Student: The target is a DUF5658 domain-containing protein from Roseovarius.

Target sequence: MSDLVFIWAVYLLAQFADVATTRAALRGGLVEANPLMARLMGLTGNWWAVKFGVALAAGILLTWLGQERWIMLLAAITGGVAVNNWRLLRKERERR

Starting minibinder sequence: QELRDDDGGLILELETDGVVIEVFRVKEPDGPPPAAITQVPEELEFFYSLFFESGLVRRDDAIEAVERYLRENGSPEDLALFREAVRRALQ

Backbone model:
């Protein structure tokens, strides 16, 4: 099995988890504080498509440059954000 | 500084004492629009913008933090604008 295939699978899973938990969190009474994401979410209801597009472009570029370690780092960061989003969402629902 | 008509989702952009405060209506196609509220020191705005990741906070905490900031560093007019912007964002 190619390490590149595994790295991309983890990367895309992390991106999906981040988008899914963010959407759930916004509907659950959390608000976005990142100025870049907030501006994007205000400009379009398809902010998730832009996020996926940027993620795909970044991953392809890093693959082309032979920098697969950076893809894994991005996956870890994004996965951590998704976990944090999930924890905040659970915490907010318990307080209601 | 001025309350907007929800153009592009942006309802309010205030700068007070080196802090930029923005209120957005998130344009979600299938539900009530959630609010996005940012409060970022002007000099740190670039660094917060380097990440294409969500920075989620509790709505009440975000509102309270901005209201406290505006009471201490802003004008009554700025506070009134913020309160109206939040009301529009949550309707």
């Amino acid at each position: 099995m190619s390490d590149l295939v595994f790295i991309w699978a983890v990367y895309l899973l992390a991106q999906f988890a981040d988008v899914a938990t963010t959407r759930a969190a916004l509907r659950g009474g959390l608000v976005e504080a990142n100025p870049l994401m907030a501006r994007l979410m205000g400009l379009t209801g398809n902010w998730w498509a832009v996020k996926f597009g940027v993620a795909l472009a970044a991953g392809i570029l890093l693959t082309w440059l032979g920098q697969e370690r950076w893809i894994m780092l991005l996956a870890a960061i994004t996965g951590g954000v998704a976990v944090n989003n999930w924890r905040l969402l659970r915490k907010e629902r318990e307080r209601r | 500084q001025e309350l907007r008509d929800d153009d592009g989702g942006l309802i309010l952009e205030l700068e007070t004492d080196g802090v930029v405060i923005e209120v957005f209506r998130v344009k979600e196609p299938d539900g009530p629009p959630p609010a996005a509220i940012t409060q970022v020191p002007e000099e740190l705005e670039f660094f917060y913008s380097l990440f294409f990741e969500s920075g989620l906070v509790r709505r009440d905490d975000a509102i309270e933090a901005v209201e406290r900031y505006l009471r201490e560093n802003g004008s009554p007019e700025d506070l009134a604008l913020f309160r109206e912007a939040v009301r529009r964002a949550l309707q």

Tutor: All the structures and binding changes here are predictions, not measurements.

Student: In the first trial, does F24Y make the binder stick better?

Tutor: Yes, predicted binding improves greatly, and this becomes the parent, the design that further mutations build on. On the binder's second strand, Tyr24 rests against target Ala38 and Arg39, as Phe24 did. Elsewhere, the backbones of binder Gly8 and Phe52 lose hydrogen bonds to target Leu43 and Lys51, respectively. Tyrosine adds a hydroxyl to the ring, but the contacts do not explain so large a gain.

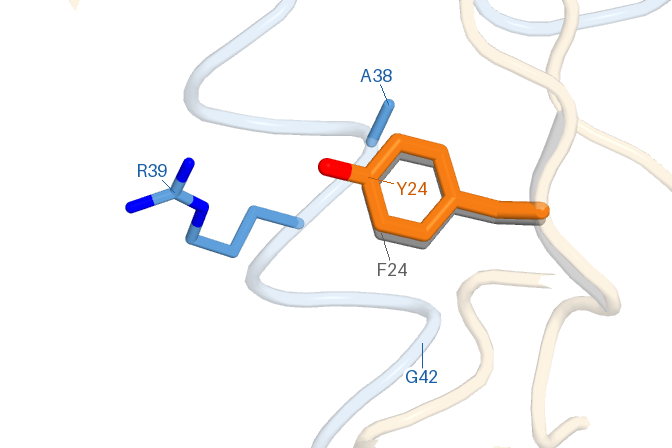
F24Y is shown with the old side chain gray, the new one orange, and target Ala38, Arg39 and Gly42 blue. Dashes in these pictures mark polar contacts in a single prediction; only those that persist from model to model count as bonds in the text.

Student: Does V57L with A62F hurt binding?

Tutor: Yes, predicted binding suffers badly. Binder Val57, in a loop, pairs its backbone with target Val31 and touches Ala33, while binder Ala62, in the second helix, only grazes Val31. The variant cannot be placed reliably on the target. Larger side chains may crowd this region, but neither mutation can be blamed alone.

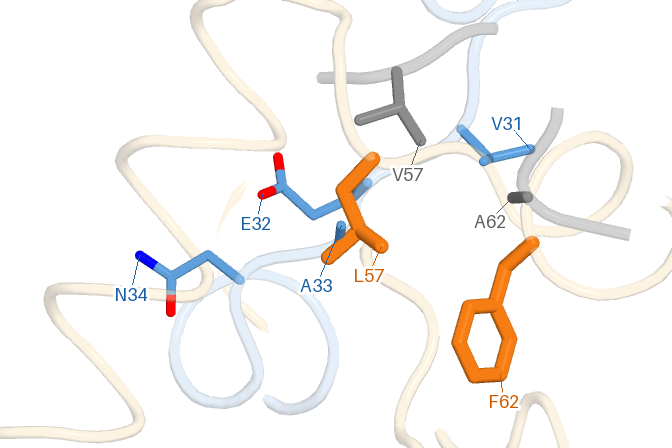
V57L and A62F are overlaid on the parent's pose near target Val31 and Ala33.

Student: Do Y24I and V26Y give stronger binding than the parent's?

Tutor: No, modelled binding is far weaker. The pair removes the ring lying against target Ala38 and Arg39 and puts a bulky one where binder Val26 met target Met41. No dependable bound arrangement emerges, so the new contacts are unknown.

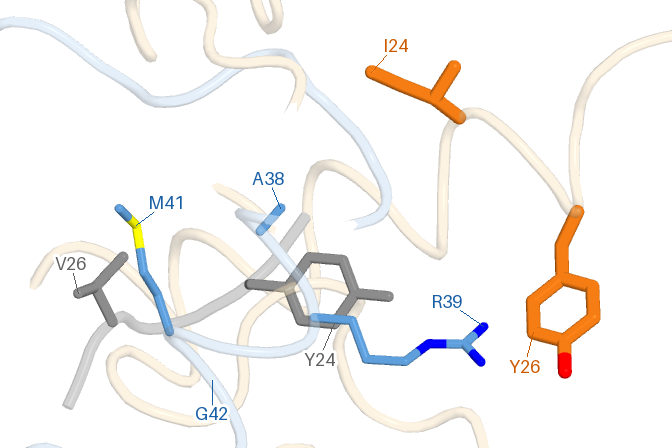
Y24I and V26Y are overlaid on the parent's pose beside target Ala38, Arg39 and Met41.

Student: Does L56I improve the binder's grip?

Tutor: Yes, predicted binding improves, making this the new parent. Like the leucine before it, binder Ile56 nestles among target Thr22, Ala25, Leu26, Leu30 and Asn85. Its loop neighbour Ser54 trades a hydrogen bond to target Glu32 for bonds to Asp18 and Asn85. Isoleucine branches closer to the backbone, which may shape the loop to suit those bonds.

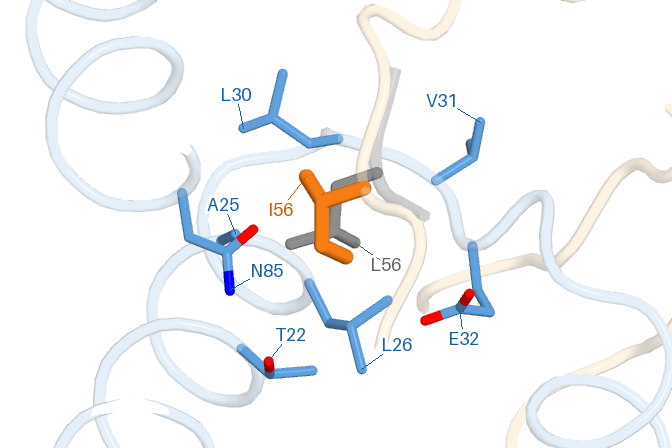
L56I is shown among target Thr22, Ala25, Leu26, Leu30 and Asn85.

Student: Is Y24L harmful to binding?

Tutor: Yes, the predicted loss is large. In this parent, binder Tyr24 lies against target Ala38 and Arg39 and also hydrogen-bonds to Arg39. With leucine, the binder has no reliable placement. This single mutation suggests that hydrophobicity is not enough here, and that the flat ring and its hydroxyl both matter.

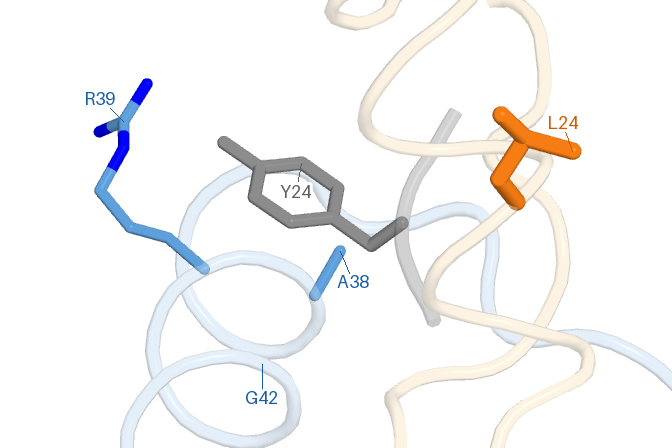
Y24L is overlaid on the parent's pose beside target Ala38, Arg39 and Gly42.

Student: Do F51T and I56M strengthen binding over the parent?

Tutor: No, computed binding weakens. Binder Phe51 hydrogen-bonds to target Asn34 through its backbone, and Thr51 also bonds to that residue. Binder Met56 keeps isoleucine's partners and adds target Val31 and Glu32, but binder Ser54 switches from target Asp18 and Asn85 back to Glu32. That switch may be costly, though this trial cannot separate the mutations.

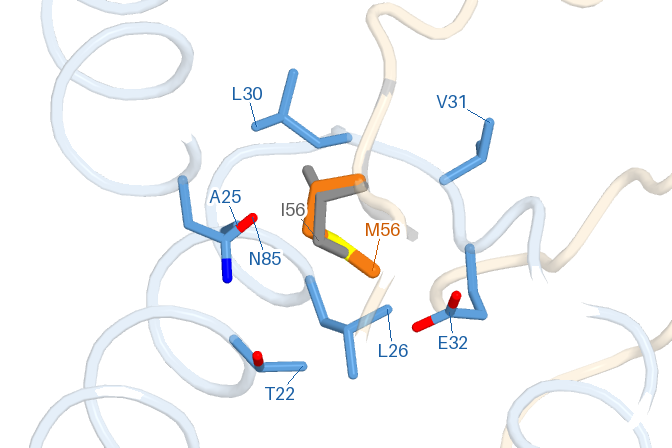
I56M is shown with target Thr22, Leu26, Val31, Glu32 and Asn85.

Student: Does the binder stick better with P34A and E53F?

Tutor: Yes, it is predicted to, and both mutations pass into the parent. Binder Ala34 touches target Leu26, as the proline did. Binder Glu53 had a salt bridge to target Lys51 and a hydrogen bond to Thr78, but sat near negatively charged Asp18. Phe53 gives those up, keeps the backbone bond to target Asn34 and leans on Ile77.

Replacing charge repulsion with a nonpolar contact may help. However, binder Pro29 and Pro32 also gain contacts, with target Gly45 and Arg27 respectively, so either mutation could be responsible.

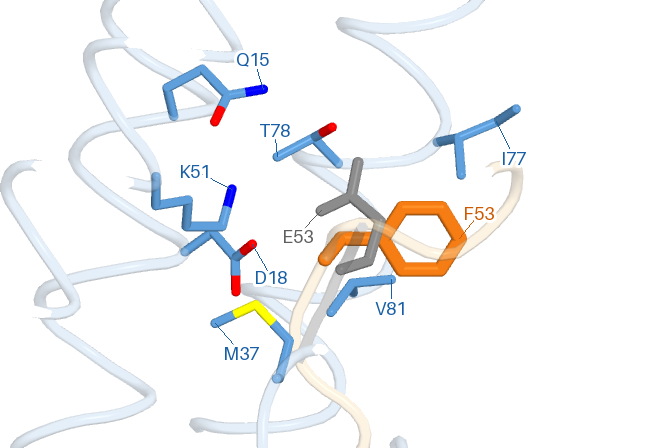
E53F is shown with target Asp18, Lys51, Ile77, Thr78 and Val81.

Student: Do K27R and I56E hurt binding?

Tutor: Yes, predicted binding drops sharply. Binder Arg27 keeps lysine's hydrogen bonds to the backbone of target Met41 and Gly42, though it loses touch with Leu43. Binder Glu56 loses target Leu26 and brings a negative charge into a largely nonpolar site, close to Glu32. Binder Ser54 also loses its bonds to target Asp18 and Asn85. The glutamate seems the likelier cause, but it is not tested alone.

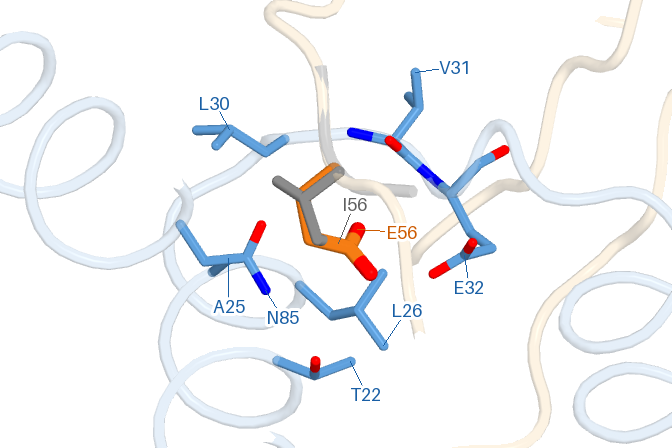
I56E is shown among target Thr22, Leu26, Leu30, Glu32 and Asn85.

Student: Does K27P bring stronger binding than the parent's?

Tutor: No, modelled binding weakens. Binder Lys27 hydrogen-bonds to the backbone of target Met41 and Gly42 and lies along Gly42, Leu43 and Thr44. Pro27 merely brushes Met41 and Gly45. In the same loop, binder Glu28 loses its bond to target Trp47, and binder Pro29 its contact with Gly45. Proline lacks an amide hydrogen and restricts the backbone, which probably spoils this loop's fit.

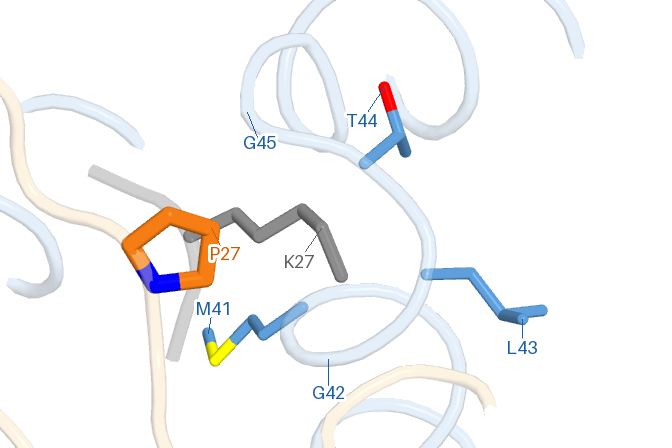
K27P is shown beside the target stretch from Met41 to Gly45.

Student: Does F53I help the binder hold on?

Tutor: No, predicted binding stays roughly where it was, and the parent keeps Phe53. Binder Ile53 retains the backbone bond to target Asn34 and touches Val81 instead of Ile77. One nonpolar contact apparently substitutes for the other.

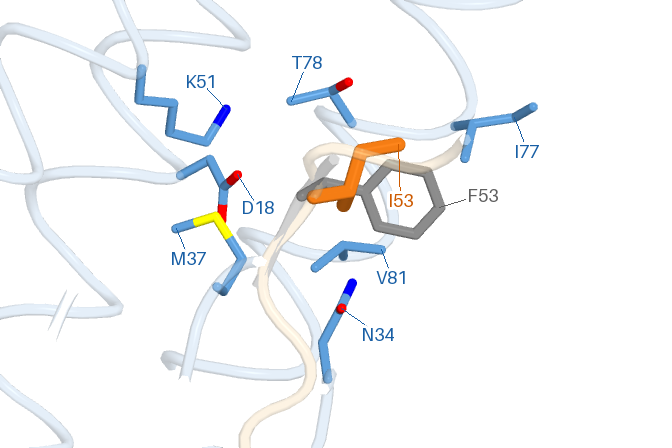
F53I is shown with target Asn34, Ile77 and Val81.

Student: Does G8Q impair binding?

Tutor: No, computed binding is essentially unchanged, and Gly8 stays. This binder loop residue only skims target Gly42 and Leu43. Glutamine settles against Leu43, but that contact seems to add little.

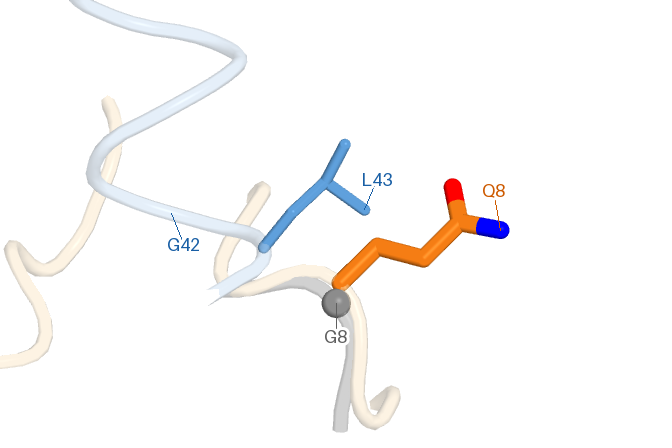
G8Q is shown beside target Gly42 and Leu43.

Student: Does I56M alone make binding stronger than the parent's?

Tutor: No, binding is predicted to weaken. Binder Met56 again adds target Val31 and Glu32 to isoleucine's contacts, and binder Val26 and Ile37 gain contacts too. Yet binder Ser54 exchanges its bond to target Asp18 for one to Glu32, and binder Lys27 leaves target Leu43. The loop's precise fit may matter more than extra contact.

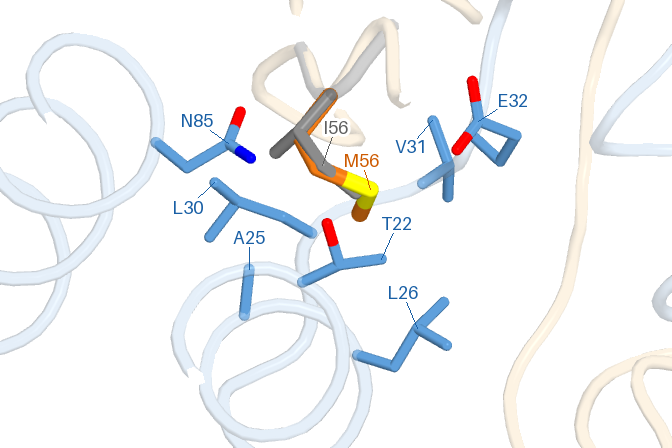
I56M is shown among target Thr22, Leu30, Val31, Glu32 and Asn85.

Student: Does I56L make the binder stick better?

Tutor: No, returning to leucine worsens predicted binding. Binder Leu56 touches the same target residues as isoleucine, plus Glu32, while binder Ser54 loses its bond to target Asn85. Of the residues tried at position 56, only isoleucine has Ser54 bonded to both Asp18 and Asn85, which may explain its advantage.

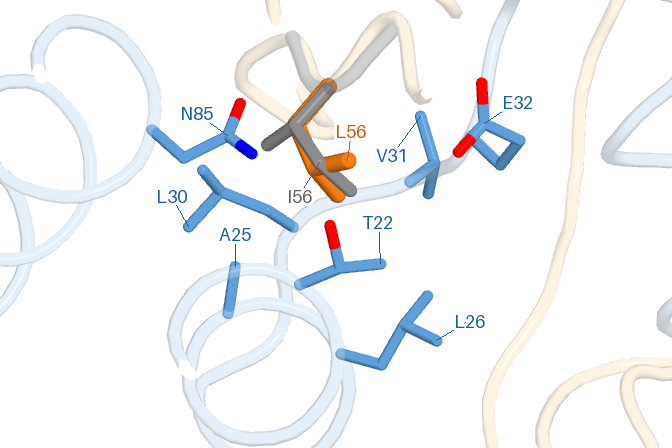
I56L is shown among target Thr22, Leu26, Leu30, Glu32 and Asn85.

Student: Do E28W and G55L harm binding?

Tutor: Yes, modelled binding declines. Binder Glu28 forms salt bridges with target Arg23 and Arg27 and a hydrogen bond with Trp47. Trp28 loses these and lies against both arginines and target Leu26, although binder Asp30 picks up a salt bridge to Arg23. Binder Leu55 keeps glycine's backbone bonds to target Glu32 and Ala33 and adds packing against Ala33 and Asn34, while binder Ser54 loses target Asp18. Poorer charge pairing or a disturbed loop could each account for the decline.

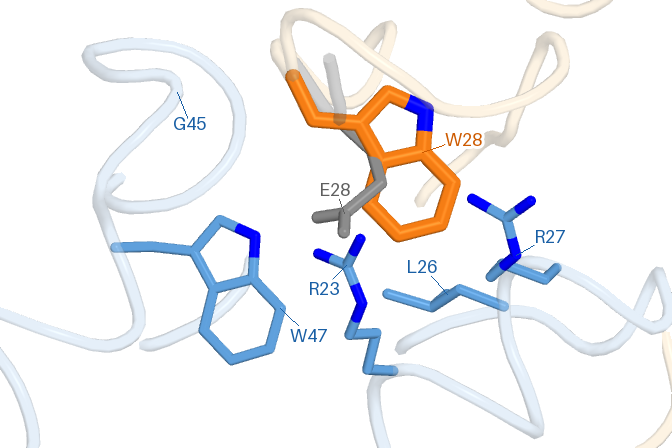
E28W is shown with target Arg23, Leu26, Arg27 and Trp47.

Student: Do Y24R and A36E give tighter binding than the parent's?

Tutor: No, predicted binding is much weaker, with no trustworthy bound structure. Binder Tyr24 sat against target Ala38 and Arg39, and binder Ala36, on the third strand, against target Glu32 and Ala38. Arginine near Arg39 and glutamate near Glu32 could each introduce repulsion.

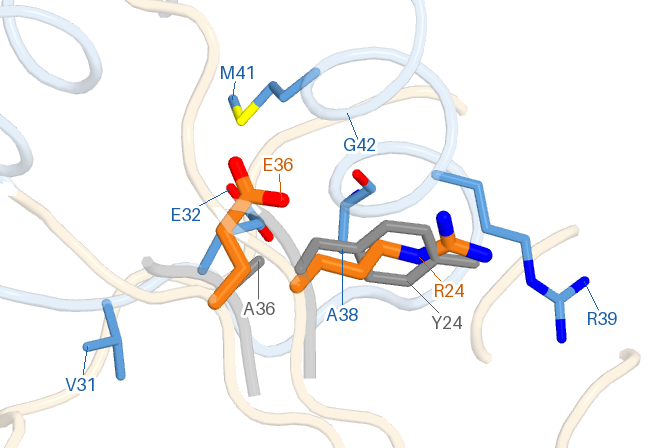
A36E and Y24R are overlaid on the parent's pose near target Glu32, Ala38 and Arg39.

Student: Does A36E with R59T hurt binding?

Tutor: Yes, computed binding falls steeply, and the binder's placement is again uncertain. In the parent, Arg59 of the second helix hydrogen-bonds to the backbone of target Gly29 and touches Gly29 and Val31. Threonine may be too short to do the same. Both variants that replace the small Ala36 with glutamate fare badly, which casts suspicion on A36E without isolating it.

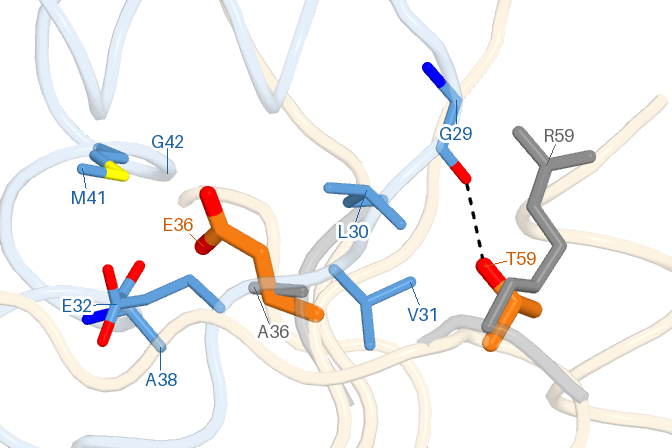
A36E and R59T are overlaid on the parent's pose near target Gly29, Val31, Glu32 and Ala38.

Student: Which design comes out best overall?

Tutor: The one carrying F24Y, P34A, E53F and L56I, which is predicted to bind far better than the starting design, with a confidently modelled interface.

Final sequence: QELRDDDGGLILELETDGVVIEVYRVKEPDGPPAAAITQVPEELEFFYSLFFFSGIVRRDDAIEAVERYLRENGSPEDLALFREAVRRALQ

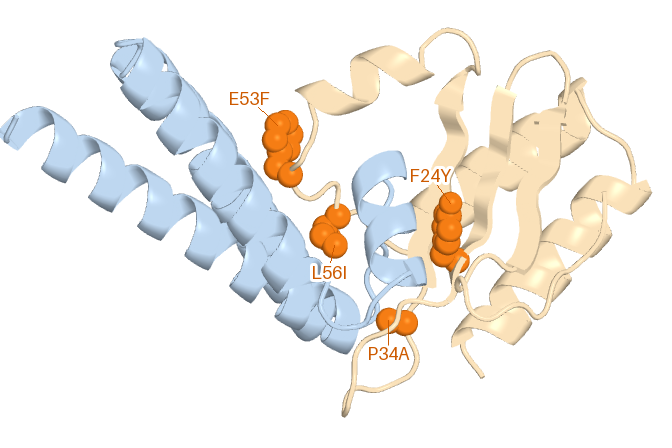
The whole final complex shows the target in pale blue and the binder in pale orange, with side chains that differ from the start as orange spheres.

Student: What does this target want from a binder?

Tutor: The predictions favor an interface built around binder residues 51 to 57. This loop's backbone hydrogen-bonds along target Val31 to Asn34, while its Phe52 meets target Leu36, Met37, Leu40 and Val54. Isoleucine is preferred at 56, with Ser54 bonding to target Asp18, Thr22 and Asn85, and either phenylalanine or isoleucine serves at 53.

Elsewhere, they favor tyrosine at binder position 24, against target Ala38 and Arg39, and a residue at 27 whose backbone can pair with target Met41. Paired mutations suggest, less firmly, keeping an acidic residue at 28 near the target's arginines, small residues at 36, 55 and 62, valine at 57 and arginine at 59.

They disfavor losing the ring at 24, proline at 27, leucine or methionine at 56, and probably negative charge at 36 or 56, beside target Glu32.